# Substitutions in a minibinder against a colicin D immunity domain

An arginine on one of the target's helices is the most distinctive residue of this site, offering both a charged tip for polar bonds and a long stem for packing. The target is a colicin D immunity protein domain-containing protein from Anaerolineae, and the starting binder was a helical miniprotein of 85 residues.

Target sequence: MNEIKRLLNDYLNGLIPSKDFVTQFLALAGRFRDEALDLLSKNPELSTKLEKLFAKHVEGTISESEYQEQWQNLIVQTKQGAEISIKPYSLEEEIISHLFVEADAYREDPKDRRKGLNIGDDELRTEVERTLEALNKSS

Starting binder sequence: MSSYRERVDEAYAKALREFEEKYGEHNARLFKAAFEDLKEIVVNNPDMDYRGLAEFAIEIDKKLMLGGPGLQVMIEVLREILESL

Predicted starting complex, target first:
Amino acid sequence: MNEIKRLLNDYLNGLIPSKDFVTQFLALAGRFRDEALDLLSKNPELSTKLEKLFAKHVEGTISESEYQEQWQNLIVQTKQGAEISIKPYSLEEEIISHLFVEADAYREDPKDRRKGLNIGDDELRTEVERTLEALNKSS
Amino acid sequence: MSSYRERVDEAYAKALREFEEKYGEHNARLFKAAFEDLKEIVVNNPDMDYRGLAEFAIEIDKKLMLGGPGLQVMIEVLREILESL
């Protein structure tokens, strides 16, 4: 969290340009993604149990509270699951997730921007300001 | 002439194939139900922009408790679908 807030401040204070901010932010926000997915790919028993549980939830066969309980039991009871760090959102993770959406849509060159899909520098700055304010309020 | 649904389904099939190549068949199976929900939201909301669709991706990930890795792959698939349209 402190690394993320520092990055946001450096961008807002003009210390790094938008492109470098986006590159670093996406790397920082997603640094565990490939590791977590690799661990899941190497644990087919856990992945199969989670797949079946996801299907029951999507089909409406179990309630959301029953799904959350069973999901937690699978993760807590498996050694590999406990190490993966796949867990429900915190408020801070939700705030960061919204900035991730915006940063992923950023395109430095205006010619690469599609209406309704991409954003430019002014929009990125606005969202970073909003994110930093929200993170400071939640701490 | 392909319908909008057919275009989205084709884009999704490509995105899912690329996801499986990158992250393996176990991850493709694990996230398939969530990805199909997101694909149907794209089908049912042809006038919704990326930010609006991404809010659904966040809500799906929150409900399915996939965490940060889950959101990132949901957004990756969403972006690939939209860029192919």

All structures and binding outcomes described here were computed, and none was measured in an experiment. Each variant was made from, and compared with, the working design, meaning the best one up to that point. Substitutions always refer to the binder.

## 1. A54G

A54, in binder helix 3, rested against target V101. Replacing it with glycine was predicted to be advantageous, and A54G entered the working design. G54 only grazed V101, so the contacts did not explain the gain, although losing the methyl group may have let neighbouring residues settle better.

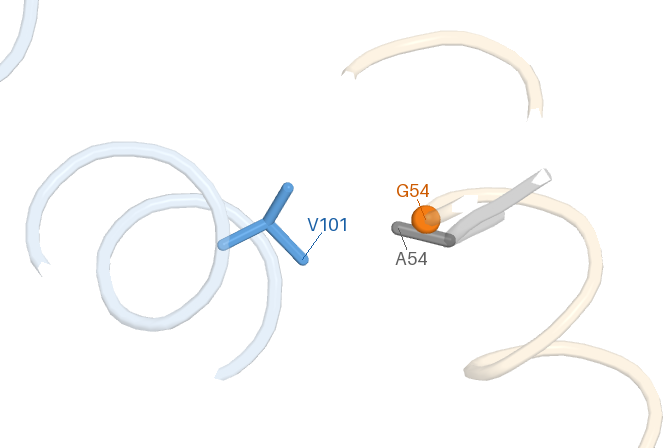
A54G beside target V101, with the old side chain in gray, the new residue in orange and the target in blue. Throughout, dashed lines are the polar contacts of just the one model drawn; a bond that most other predictions lack is treated as absent in the text.

## 2. E55K/M65N

E55 in helix 3 lay against target H98, while the loop residue M65 touched target Y67, Q68 and P88. The variant scored below the working design. K55 hardly reached H98, and N65 formed a hydrogen bond to Q68 and a backbone hydrogen bond to target W71. These bonds may not have repaid the lost packing, but either substitution could have been responsible.

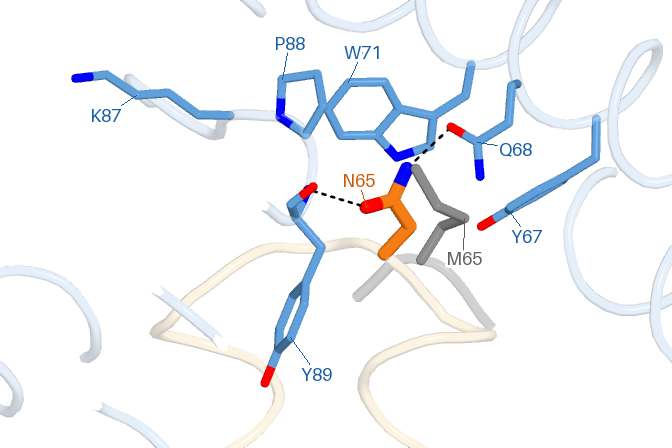
M65N with target Y67, Q68, W71 and P88.

## 3. I58V/L82Y

I58 in helix 3 covered target S97, H98 and V101, and L82 in helix 4 met target L117. This pair was predicted to destabilize the complex severely. Y82 still met L117, but both V58 and binder Y50 lost contact with V101. Poorer burial of that valine was a plausible cause, though the bulk of Y82 may also have contributed.

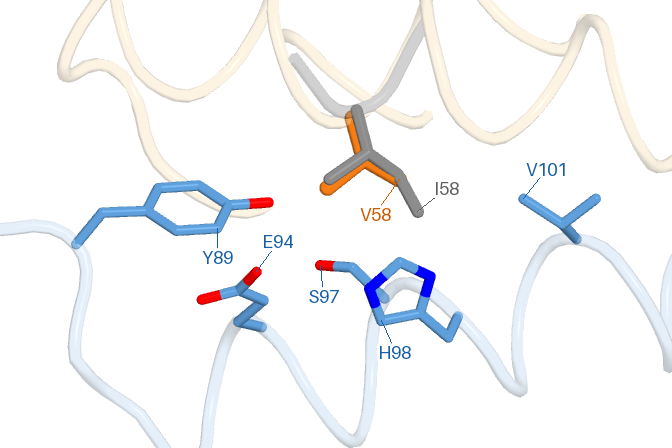
I58V with target Y89, E94, S97, H98 and V101.

## 4. G67T

G67, in the loop between helices 3 and 4, only brushed target K87 and Y89. With threonine there, the design was predicted to bind more weakly. T67 did gain packing against target I86, so the cost may have lain in the loop itself, since glycine permits backbone angles that a branched residue resists.

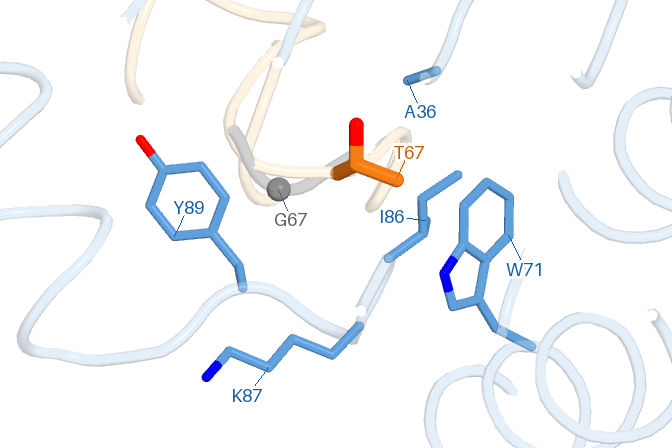
G67T with target I86, K87 and Y89.

## 5. R51Y/L85M

R51 in helix 3 formed salt bridges with target E102 and E127, whereas the terminal L85 made marginal contact with target R114. By the model, the variant was less likely to bind. Y51 leaned on E102 without the salt bridges, and M85 found no lasting partner. The lost charge pairing seemed the likelier cause, although it was not tested alone.

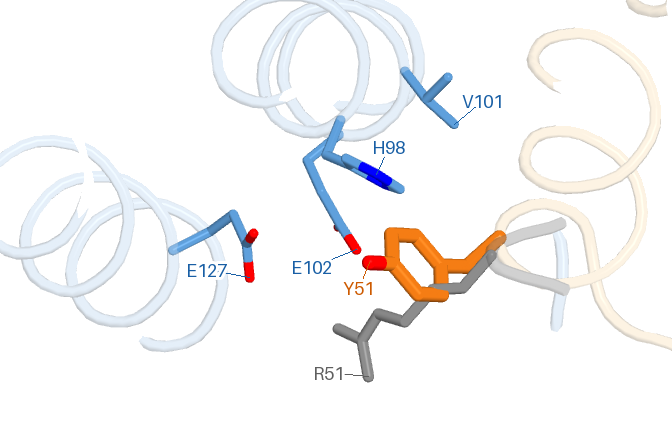
R51Y with target H98, V101, E102 and E127.

## 6. Y23F/A33P

Y23 in helix 1 hydrogen-bonded to target R33 and touched target L37; binder A33 in helix 2 had no consistent target contact. The substitutions were predicted to be tolerated, with no clear gain, and were not kept. F23 lay against target R33, D34 and L37, while P33 skimmed target F54. Packing by the ring may have made up for the missing hydroxyl.

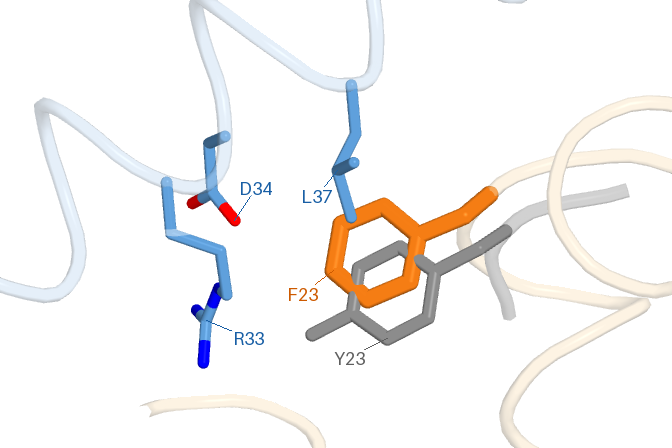
Y23F with target R33, D34 and L37.

## 7. L64I

At the end of helix 3, L64 contacted target F54 and made a backbone hydrogen bond to target Y67. The change to isoleucine was predicted to be damaging. The binder shifted, leaving I64 in faint contact with target L40 and S47, and binder N27 and L30 lost some packing. Branching closer to the backbone probably fitted this position poorly, despite the unchanged size.

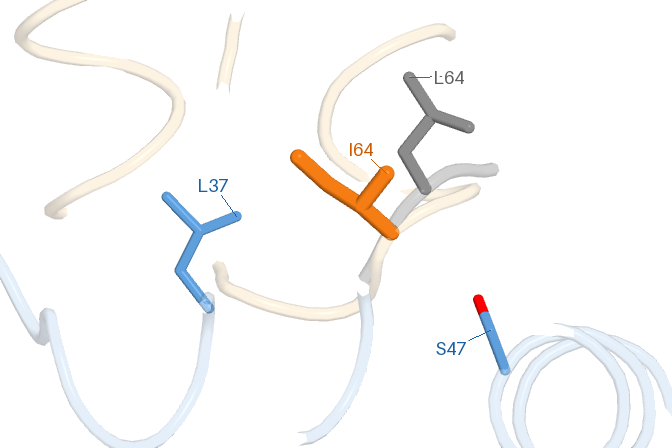
L64I with target L37 and S47, the old binder superposed on the new pose.

## 8. R79M

R79 in helix 4 formed a salt bridge with target D104, touched target A105 and hydrogen-bonded to the backbone of target L117, but sat near the like charge of target R107. The methionine variant scored below the working design. M79 offered only packing against A105 and L117, suggesting that the arginine's polar bonds outweighed any repulsion from R107.

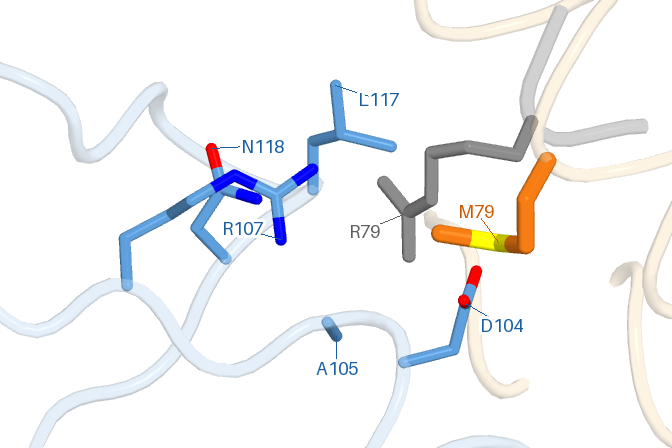
R79M with target D104, A105, R107 and L117.

## 9. F31M/R51A

F31 in helix 2 rested on target L37, and R51 paired with target E102 and E127. Weaker binding was predicted for this variant. M31 had no stable contact with the target, and A51 scarcely reached V101 and E102 there. As in variant 5, the result suggested a need for positive charge at position 51, but a second substitution again prevented a firm assignment.

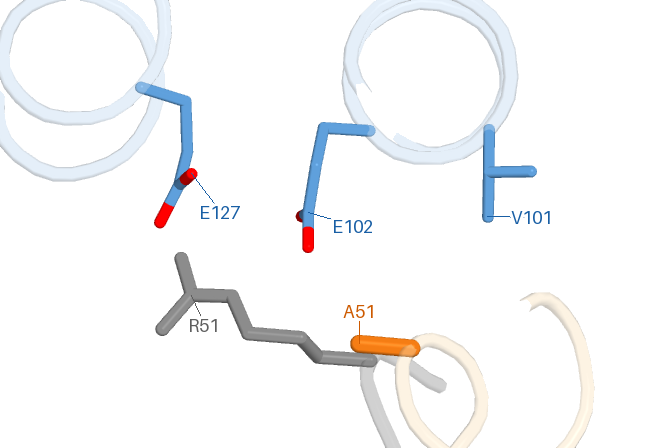
R51A with target V101, E102 and E127.

## 10. D49M/E55R

D49, in the loop before helix 3, touched target G116, and E55 touched target H98. Together the substitutions were predicted to destabilize the complex. M49 and R55 kept the same partners, so the contacts gave no explanation. Both variants with a basic residue at position 55 had fared worse, though neither isolated it.

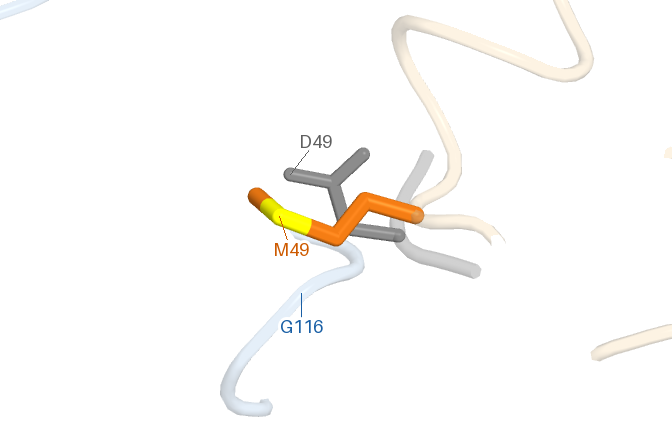
D49M beside target G116.

## 11. P69Y/V73N

The loop residue P69 lay against target F32 and I86, and V73 in helix 4 against target R33 and L37. The variant was predicted to bind more tightly and became the working design, retaining A54G.

Y69 settled against target R33 and A36, and N73 hydrogen-bonded to R33. Elsewhere, binder L66 gained contact with target F54, while binder F31 left L37. Engaging the arginine through both packing and a polar bond may explain the benefit, which could be credited only to the pair.

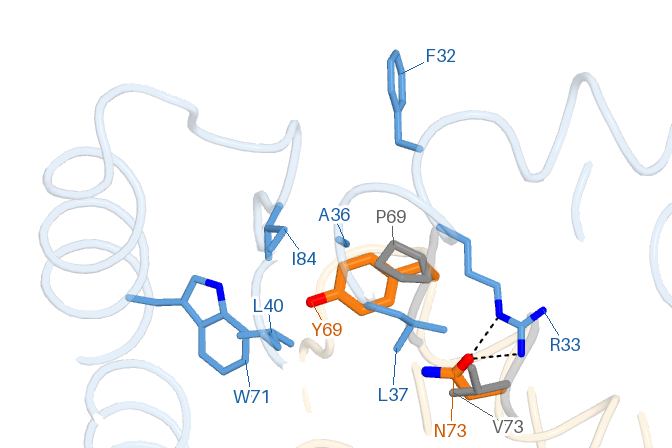
P69Y/V73N with target F32, R33, A36 and L37.

## 12. M65G

In the working design, M65 now spread across target E64, Y67, Q68, I86 and K87. Glycine made the design less likely to bind, by the model. G65 held none of these contacts. This single substitution supported the inference from variant 2 that the patch suits a long nonpolar side chain, although added loop flexibility may also have mattered.

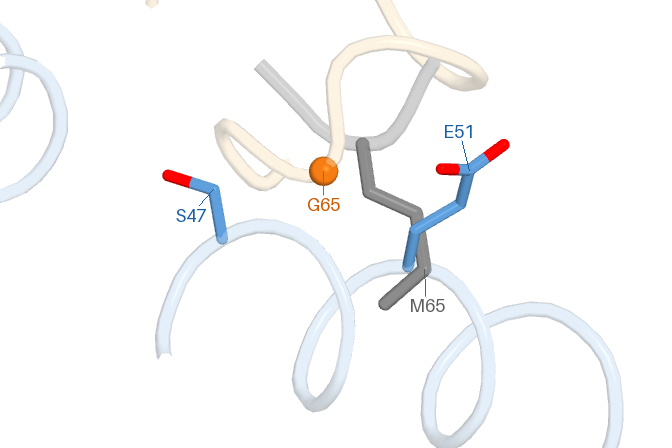
M65G with target S47 and E51, the old binder overlaid on the new pose.

## 13. H26Q/Q72E

H26 in helix 2 touched target P44. Q72 in helix 4 hydrogen-bonded to the backbone of target A29 and lay against target R33 and F100. The variant scored about level with the working design and was not carried forward.

Q26 hydrogen-bonded to the backbone of target L40, and E72 to that of target G30 while forming a salt bridge with R33. However, the bridge between binder R29 and target E51 disappeared. That loss, or the cost of stripping water from a new charge, may have cancelled the gains.

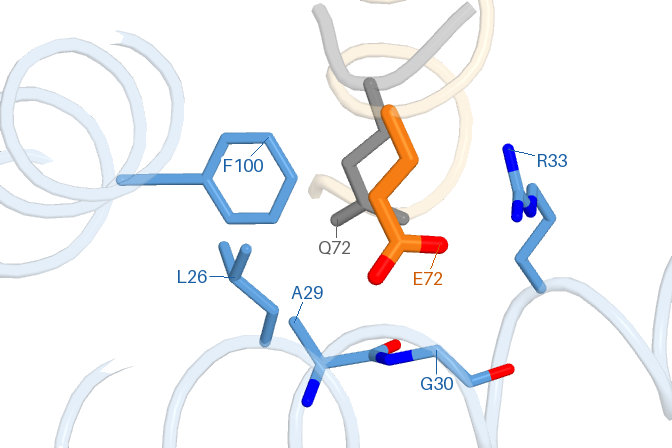
Q72E with target A29, G30, R33 and F100.

## 14. L71Y/I75L

In helix 4, L71 contacted target S97, and I75 contacted target F100 and D104. The substitutions were predicted to stabilize the complex, and both joined the working design.

Y71 reached across target Y89, S97 and F100, while L75 sat against target F100 and V101. Binder I58 also gained contact with Y89, and binder H26 and Y50 formed hydrogen bonds to target E51 and D104, respectively. Fuller coverage of the aromatic and nonpolar surface probably helped, though the share of each substitution was unknown.

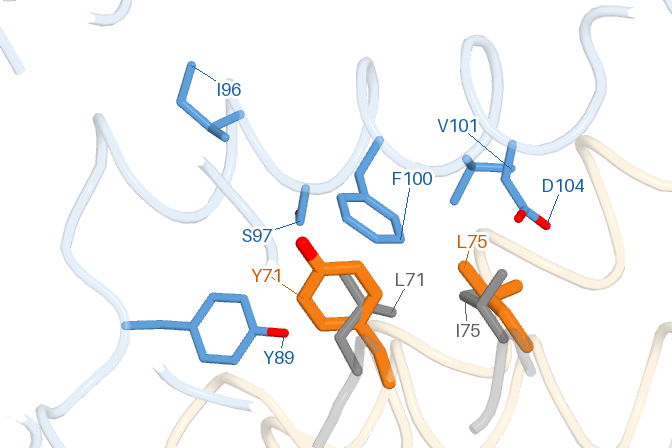
L71Y/I75L with target Y89, S97, F100, V101 and D104.

## 15. Y71N/R79Y

Y71 spanned target Y89, S97 and F100, and R79 paired with target D104. Replacing both was predicted to be highly damaging. N71 kept only a glancing contact with Y89. Y79 touched D104 and hydrogen-bonded to target R107 but could not form the salt bridge. The large drop plausibly reflected losing aromatic packing and charge pairing at once.

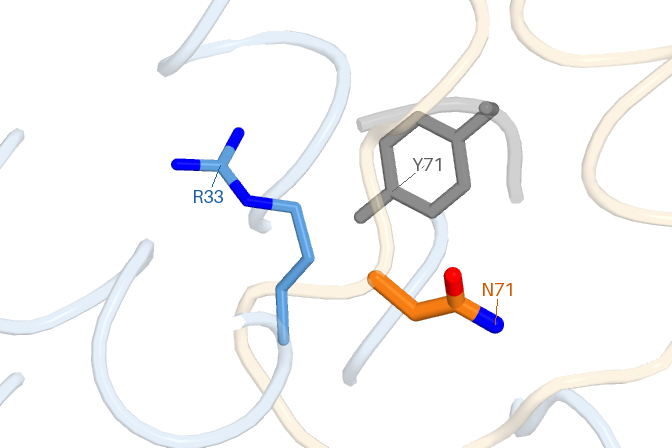
Y71N with target R33, the old binder superposed on the new pose.

## 16. Y23E/N73E

Y23 rested on target L37, and N73 hydrogen-bonded to target R33. This variant scored far below the working design. Although E73 formed a salt bridge with R33, E23 lost steady contact with the target, the binder shifted, and its H26 came away from target P44, S47 and E51. A carboxylate is a poor partner for leucine, which may have loosened this side of the interface, but E73 could also have driven the shift.

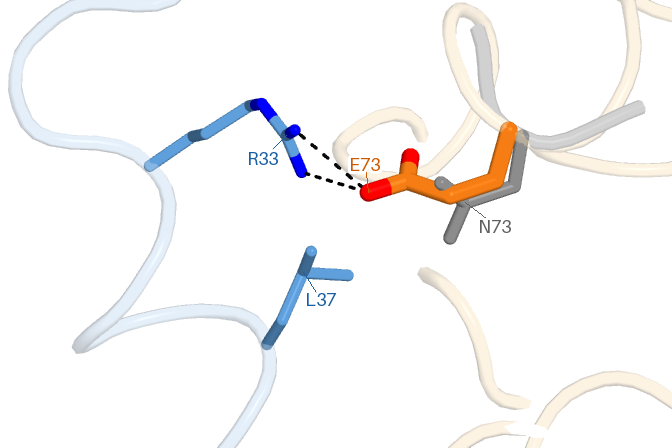
N73E with target R33 and L37, the old binder overlaid on the new pose.

## The final design

The best design overall was variant 14, carrying A54G/P69Y/L71Y/V73N/I75L. It scored far above the starting binder, and its interface was predicted with confidence.

Final binder sequence: MSSYRERVDEAYAKALREFEEKYGEHNARLFKAAFEDLKEIVVNNPDMDYRGLGEFAIEIDKKLMLGGYGYQNMLEVLREILESL

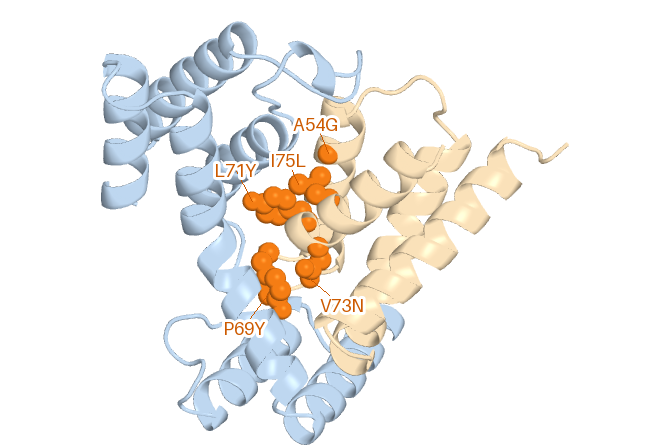
The whole final complex, with the target in pale blue, the binder in pale orange and side chains that differ from the start as orange spheres.

## What this target wants from a binder

The predictions favored surrounding target R33 with both packing and polar partners, supplied by binder Y69, Q72, N73 and E76. Across target Y89, S97, F100 and V101, they favored aromatic and aliphatic coverage from binder Y71, L75 and I58, with glycine preferred to alanine at position 54. The gains from Y69/N73 and Y71/L75 were seen only as pairs.

The target's acidic residues appeared to suit arginines: binder R79 against D104 and, less certainly, binder R51 against E102 and E127. Around target F54 and Y67, the model preferred leucine at binder position 64 and a long nonpolar side chain at 65, with glycine at 67 in the same loop. An aromatic ring at binder position 23 appeared to suit target L37.

The predictions argued against removing those arginines, shortening the side chains at 58, 65 or 71, introducing branching next to the backbone at 64 or 67, or placing acidic residues at 23 and 73 together. They also argued against giving up established packing for a new hydrogen bond or salt bridge unless fresh packing came with it.